Engineer: The target is the YbjN domain-containing protein from Chlamydiota bacterium: MGRKKRAVSIPLNQNALLQFLNQKDFHPLFQKETDQTYLVMNIGEYEVPLFFLIRSENSLLQTLAYLPYQLQEKTLGETARLLHLLNKELDMPGFGLDEKEDLMFYRCVIPCVDGKISEELLLTYISCTRLACETFMGAIGTILSGSASIDELLKGKNE

The starting nanobody, numbered sequentially, is: QVQLQESGGGLVQAGDSLRLSCTTSGSTSSIKATGWFRQAPGEEREFGASITVDGNTYYADSVKGRFTISRDNAKNTVYLQMNSLKAEDTAVYYCAASLVGFRRSEAAAAYWGQGTQVTVSS

Predicted complex (target, then binder):
């Protein structure tokens, strides 16, 4: 299926997502066990899986990129505060964590009117997700490890 | 990129033991955690056990004390030793692997095996 003009939409289902992403050379994978399409993004030296979940009777697309970090009890509070502060500055937030499952992610939720999603919007959310991870994974790692405090990071930035 | 192959399933009687194996091949250096999930007919898939590359292990309450997960890095294989099996352990057992780690949730699992049947008769 070739690329169409700007107003083009695809139906919100896993097969259509898979076909679209293949057409765009994202090299998507399909996971039969969960009925989900996903990408593996290469961000610096890390591999970051990005999952596409369809919810609410094909009216809601959720994208979840999982960061390759393990939460640490000593820095958990500082890490959570950093994610909150980053989300305030993001256009399409945002970062989150699951303390119970030891997972950190970047999650977007996209309402899809009439069970469709614009091709341009889908590409925009993928790009925004990659950019957020690229931009902030370093700072998140620094805070998570305890190598710096949020105050130290903010002082350097404001200079 | 990564392929998972389960083996070791079968038919056993209650009280018996069984060891499942999950062998990974391909680009295995990216795997940060491997786990076992099981699905009985007509039920949702549920967590059994998991192990991280750092050696941390997690178990569902229903199997804790009876199942032991372990890893042999030289063979790229994760084992699930299942002791004191019960009829309610009957299920298809799937191994799954994650690029980022996980404890009990399959949410971050990127790779799955085809499953191996375990049947425990009374």
């Amino acid at each position: 299926m070739g690329r169409k003009k700007r107003a083009v939409s695809i139906p919100l289902n896993q097969n259509a997502l898979l076909q679209f992403l293949n057409q765009k050379d994202f090299h998507p994978l399909f996971q039969k066990e969960t009925d989900q399409t996903y990408l593996v993004m290469n961000i610096g030296e890390y591999e970051v899986p990005l999952f596409f979940l369809i919810r609410s009777e094909n009216s809601l697309l959720q994208t979840l990129a999982y960061l390759p970090y393990q939460l640490q009890e000593k820095t958990l509070g500082e890490t959570a505060r950093l994610l909150h502060l980053l989300n305030k500055e993001l256009d399409m937030p945002g970062f989150g964590l699951d303390e119970k499952e030891d997972l950190m992610f970047y999650r977007c939720v996209i309402p899809c009117v009439d069970g469709k999603i614009s091709e341009e919007l889908l590409l925009t959310y993928i790009s925004c997700t990659r950019l957020a991870c690229e931009t902030f994974m370093g700072a998140i790692g620094t805070i998570l490890s305890g190598s710096a405090s949020i105050d130290e990071l903010l002082k350097g930035k404001n200079e | 990129q990564v392929q998972l192959q389960e083996s070791g399933g079968g038919l056993v009687q209650a009280g018996d033991s069984l060891r499942l194996s999950c062998t990974t091949s391909g680009s295995t250096s990216s795997i940060k955690a491997t786990g076992w999930f099981r699905q009985a007919p007509g039920e949702e898939r549920e967590f059994g056990a998991s192990i991280t590359v750092d050696g941390n292990t997690y178990y569902a309450d229903s199997v804790k004390g009876r199942f032991t997960i372990s890893r042999d890095n030289a063979k790229n294989t994760v084992y699930l030793q299942m002791n004191s099996l019960k009829a309610e352990d009957t299920a298809v057992y799937y191994c799954a692997a994650s690029l980022v780690g996980f404890r009990r949730s399959e949410a971050a699992a990127a790779y799955w095996g085809q499953g191996t049947q375990v049947t425990v008769s009374s």

Analyst: Structures and outcomes here are computed rather than measured, so every verdict on binding is a prediction from a modelled interface.

Engineer: What do F102P and S105D do in the binder's CDR3 loop?

Analyst: Predicted affinity decreases sharply, and no reliable pose emerges. Phe102 originally only grazes the target, while Ser105 makes a backbone hydrogen bond to target Glu101. Aspartate may repel that glutamate, or proline may distort the loop.

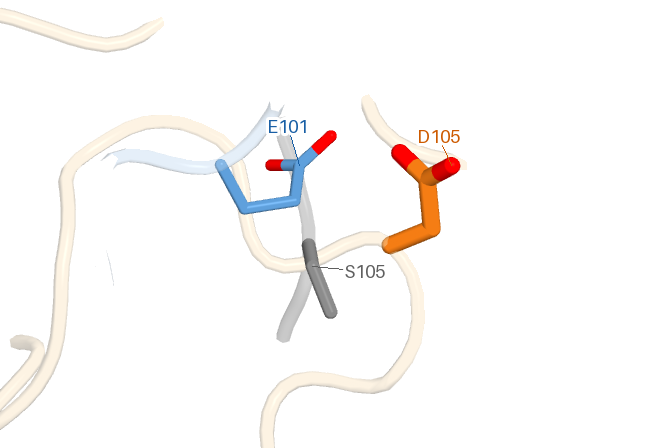
S105D overlaid on the earlier pose near Glu101, with the old side chain gray, the new orange and target residues blue. Only one of the repeated predictions is pictured each time, with dashes for its possible hydrogen bonds; some don't hold up in repeat predictions, and the text doesn't count them.

Engineer: And S30G in CDR1 with A110E in CDR3?

Analyst: This mutant is predicted to bind far worse, with no dependable placement. Glycine removes the hydroxyl of Ser30, which hydrogen-bonds to target Glu47. Ala110 rests against target Tyr38, where burying a charge is probably costly.

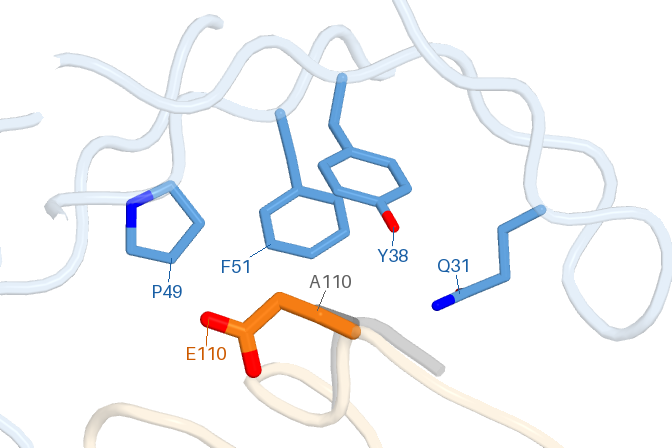
A110E with target Gln31, Tyr38, Pro49 and Phe51.

Engineer: What about R103M and A107W, both in CDR3?

Analyst: The modelled interface deteriorates badly, leaving the pose uncertain. Methionine cannot reproduce Arg103's salt bridge to target Asp102. Tryptophan may also be too bulky where Ala107 brushes target Phe51 and Tyr66.

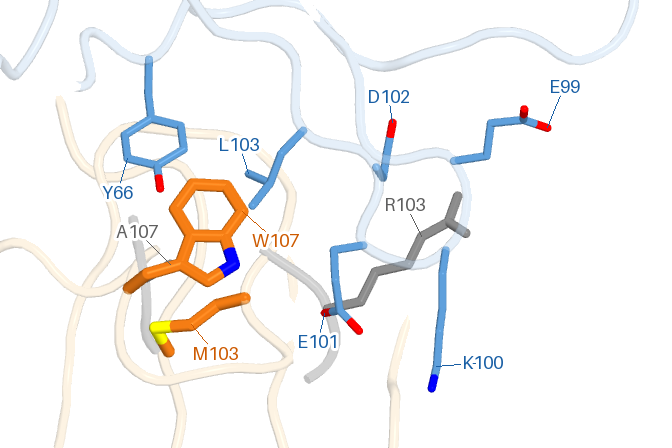
A107W and R103M overlaid on the earlier pose near target Tyr66, Glu101 and Asp102.

Engineer: How does D54Y in CDR2 fare with Y111F in CDR3?

Analyst: Predicted affinity is essentially unchanged, so neither is kept. Tyr54 leans on target Gln70, which aspartate hardly reaches, and position 111 stays peripheral. The binder's Arg103 loses its salt bridge, suggesting that this interaction is dispensable or offset here.

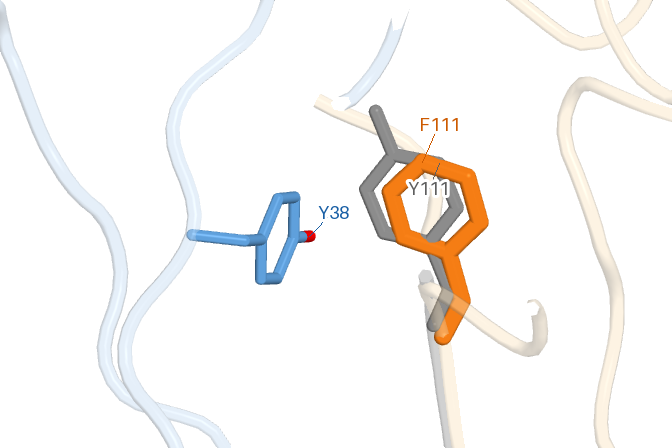
Y111F beside target Tyr38.

Engineer: What happens with R103F and A107K?

Analyst: The mutant is far inferior by the score and cannot be placed reliably. Phenylalanine removes the positive charge facing target Glu101 and Asp102, while lysine adds length and charge at 107. Either could be responsible.

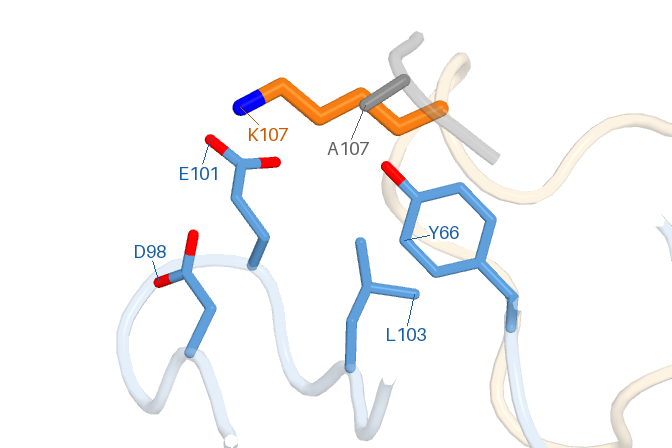
A107K with target Tyr66, Asp98, Glu101 and Leu103.

Engineer: And L99W, V100Q, R104K and A107G, all in CDR3?

Analyst: They give a much poorer predicted binder, without a trustworthy pose. In the working design, Leu99 sits against target Val40 and Pro49, and Val100 against target Pro49, Tyr66, Leu67 and Pro68. This largely hydrophobic surface may suit neither tryptophan's bulk nor glutamine's polarity.

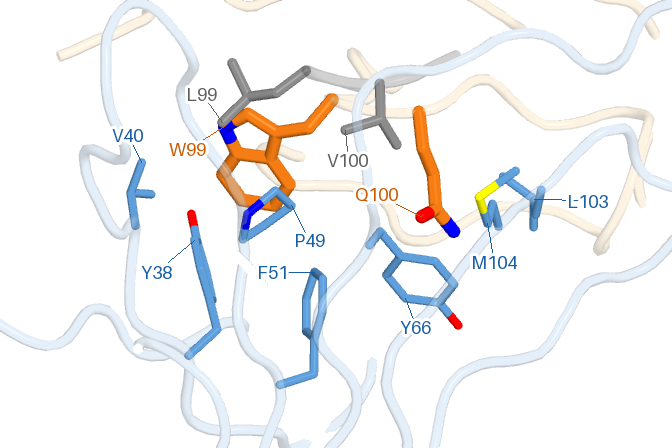
V100Q and L99W overlaid on the earlier pose near target Val40, Pro49 and Tyr66.

Engineer: What about V100T, R103D, S105P and A108D?

Analyst: Predicted affinity decreases steeply, and the new contacts are unresolved. Asp103 would face the target's acidic Glu101 and Asp102, while Asp108 would bring charge where alanine meets target Tyr66 and Leu103. Both look unfavorable, but neither is isolated.

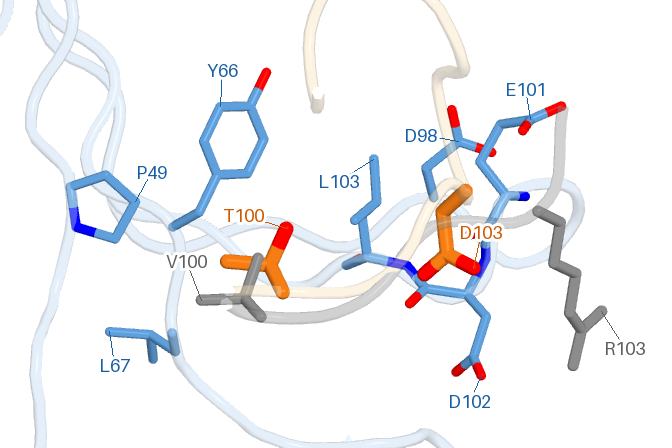
V100T and R103D overlaid on the earlier pose near target Pro49, Tyr66, Glu101 and Asp102.

Engineer: How do S30K, G101W, R103Y and A108E fare?

Analyst: The mutant is predicted to bind much worse, with no convincing pose. Again position 103 loses its charge and 108 turns acidic. Tryptophan might also crowd the loop where Gly101 skims target Leu103.

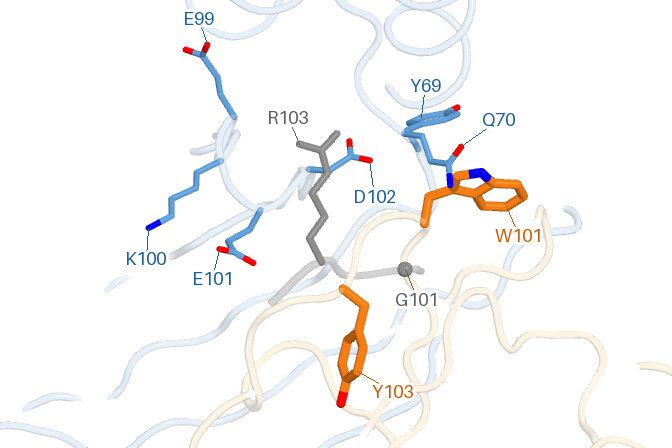
G101W and R103Y overlaid on the earlier pose near target Tyr69, Gln70 and Asp102.

Engineer: What about just L99A and R104K?

Analyst: The modelled interface deteriorates severely, and its geometry becomes uncertain. Arg104 bonds to target Glu101 through its backbone, which lysine could also do. Suspicion therefore falls on Ala99, probably too short to cover target Val40 and Pro49.

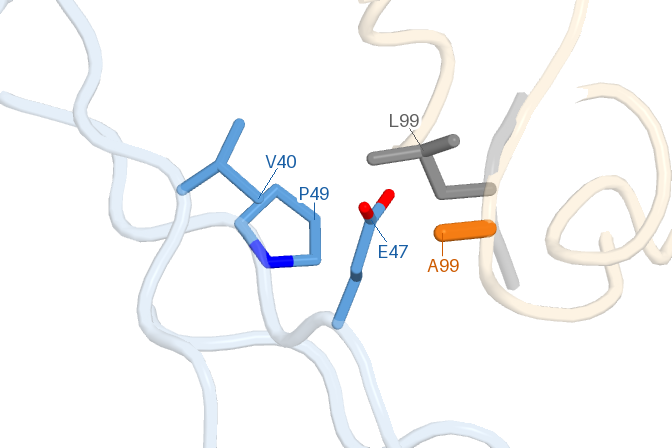
L99A with target Val40, Glu47 and Pro49.

Engineer: And G101P with R103K?

Analyst: Predicted affinity increases, and this becomes the working design. Unlike glycine, Pro101 nestles against target Pro68, Tyr69 and Gln70, and may stiffen the loop. Lys103 preserves the salt bridge to target Asp102, although the binder's Ala108 loses contact with target Leu103. The new packing plausibly helps, but the two mutations are not separated.

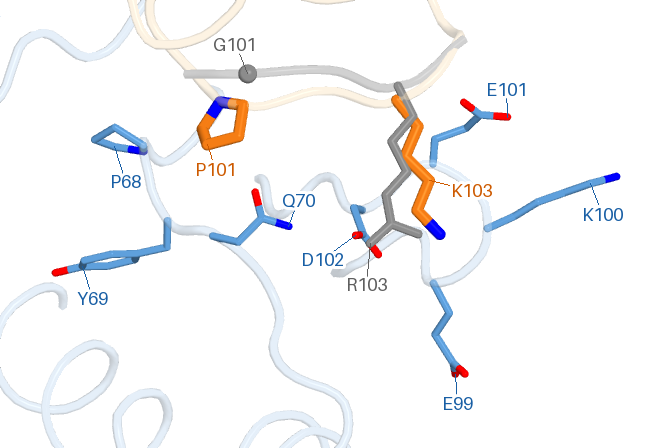
R103K and G101P with target Pro68, Tyr69, Gln70 and Asp102.

Engineer: From there, what do A107R, A108P, A109Y and A110L do?

Analyst: The result is far inferior by the score, with no reliable placement. In the working design, Ala108 contacts target Tyr66, and the backbones of Ala109 and Ala110 hydrogen-bond to target Gln31. Proline's rigidity or tyrosine's bulk could misalign this stretch.

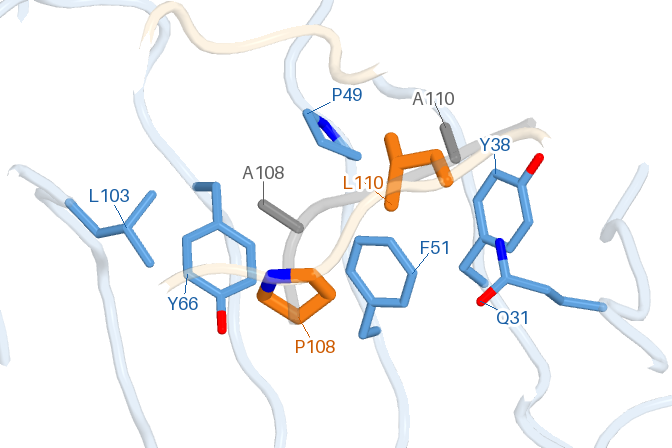
A110L and A108P overlaid on the earlier pose near target Gln31, Tyr38 and Tyr66.

Engineer: What about K103Y and Y111A?

Analyst: This is a far poorer predicted binder, and its pose is unclear. Tyrosine cannot form lysine's salt bridge to target Asp102. Tyr111 scarcely meets the target, though its ring might support the binder's own loop.

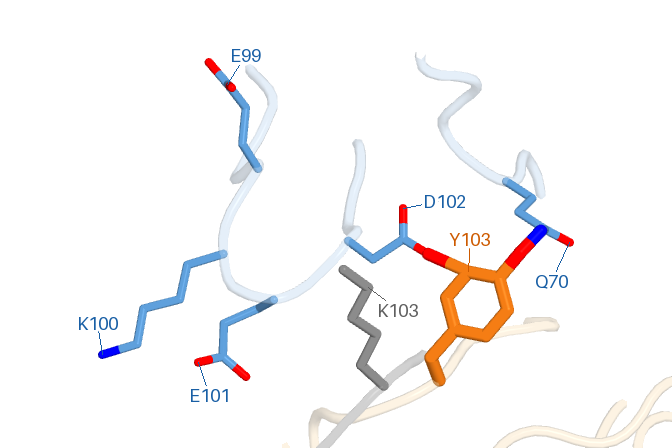
K103Y with target Gln70, Glu101 and Asp102.

Engineer: And E106M, A107R, A108L and A110L?

Analyst: The modelled interface improves, and all four enter the working design. Met106 and Arg107 turn glancing contacts into packing against target Thr34 and Gln36 respectively, the latter with a backbone hydrogen bond. Leu108 stays on target Tyr66. Leu110 loses the backbone bond to target Tyr38 but extends its packing to Pro49 and Phe51, a patch that should suit leucine.

Elsewhere, the binder's Asn56 and Tyr58 gain hydrogen bonds to target Gln70, while its framework Arg45 releases target Glu33. Since A107R and A110L are tolerated here, A108P or A109Y more likely explains their earlier poor showing.

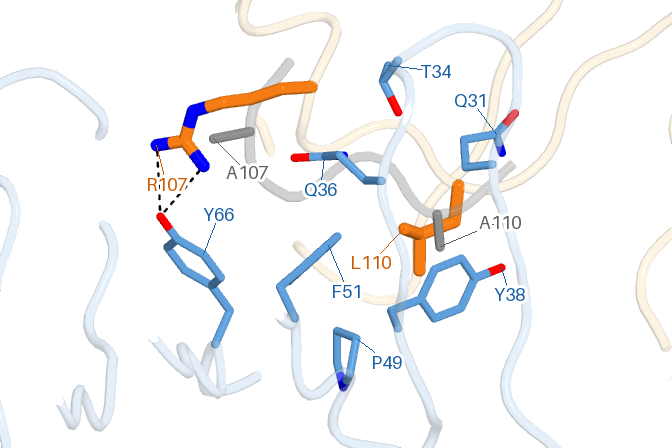
A110L and A107R with target Gln36, Tyr38, Pro49 and Phe51.

Engineer: What follows from P101G, S105N, L108A and L110V?

Analyst: Predicted affinity decreases, so the working design stands. Gly101 gives up proline's packing around target Pro68 and Tyr69, and Val110 no longer reaches target Phe51. Asn105 gains a hydrogen bond to target Tyr66, but the gains apparently fall short of the losses.

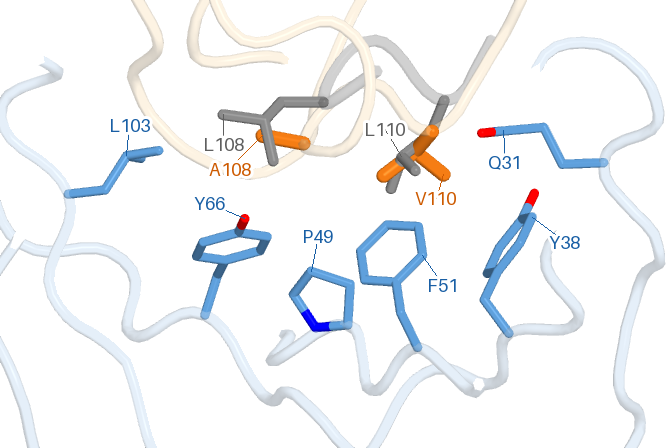
L110V and L108A with target Tyr38, Pro49, Phe51 and Tyr66.

Engineer: How about N56R and Y58H in CDR2, with L108I and Y111L?

Analyst: The mutant is predicted to bind worse and is set aside. Both CDR2 hydrogen bonds to target Gln70 disappear. Yet Arg56 bonds to target Gln72 and the Leu71 backbone, and Ile108 adds contact with target Leu103, so the contacts do not clearly explain the decline.

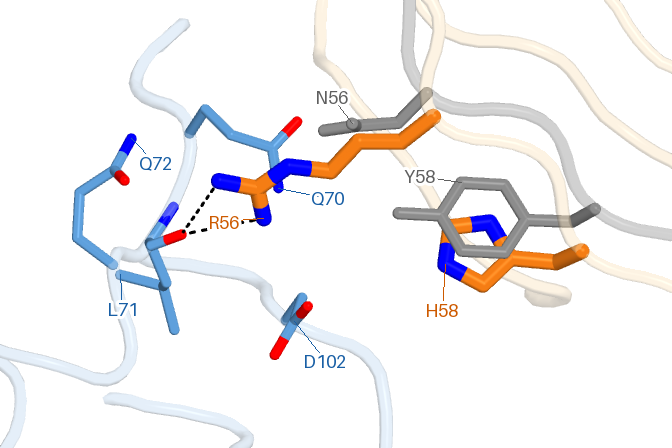
N56R and Y58H with target Gln70, Leu71 and Gln72.

Engineer: And S30V with Y111N?

Analyst: The modelled interface deteriorates. Val30 still touches target Glu47 but lacks serine's hydrogen bond, while Asn111 loses tyrosine's faint contact with target Gln31 and Tyr38. The missing hydroxyl is a plausible cause, though not isolated.

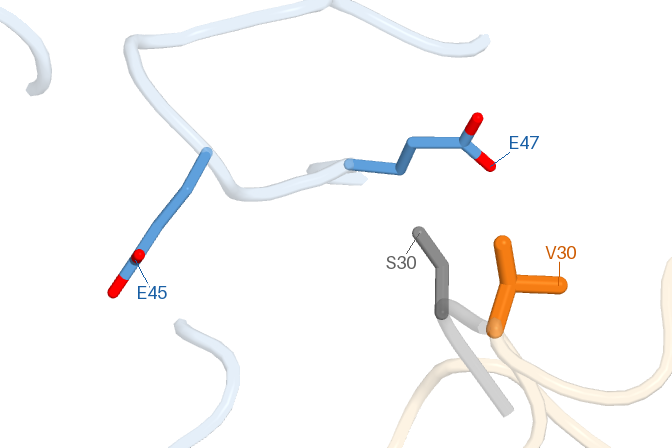
S30V with target Glu45 and Glu47.

Engineer: Which design is best overall?

Analyst: The one carrying G101P, R103K, E106M, A107R, A108L and A110L. Its interface is confidently modelled, and it is predicted to bind far better than the start: QVQLQESGGGLVQAGDSLRLSCTTSGSTSSIKATGWFRQAPGEEREFGASITVDGNTYYADSVKGRFTISRDNAKNTVYLQMNSLKAEDTAVYYCAASLVPFKRSMRLALYWGQGTQVTVSS

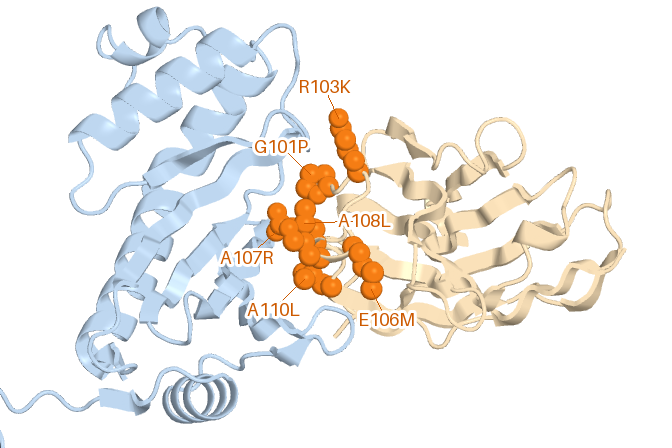
The final complex, with the target pale blue, the binder pale orange and side chains that differ from the start as orange spheres.

Engineer: What does this target want from a binder?

Analyst: The predictions favor an interface carried by CDR3, with moderately sized hydrophobic side chains. The binder's Leu99, Val100, Leu108 and Leu110 cover target Tyr38, Val40, Pro49, Phe51 and Tyr66, while its Pro101 fits the target loop from Pro68 to Gln70. They also favor a positive residue at 103 facing target Asp102, and long, flexible side chains at 106 and 107 against target Thr34 and Gln36.

Around that core, the binder's polar Ser30 bonds to target Glu47, its Asn56 and Tyr58 bond to target Gln70, and its framework Trp112 rests on target Gln31 and Glu33.

The predictions disfavor acidic residues at binder positions 103, 105, 108 and 110, neutral replacements at 103, a much smaller or larger residue at 99, polar ones at 100, and proline at 102, 105 or 108. Because every mutant combines mutations, these preferences remain inferences.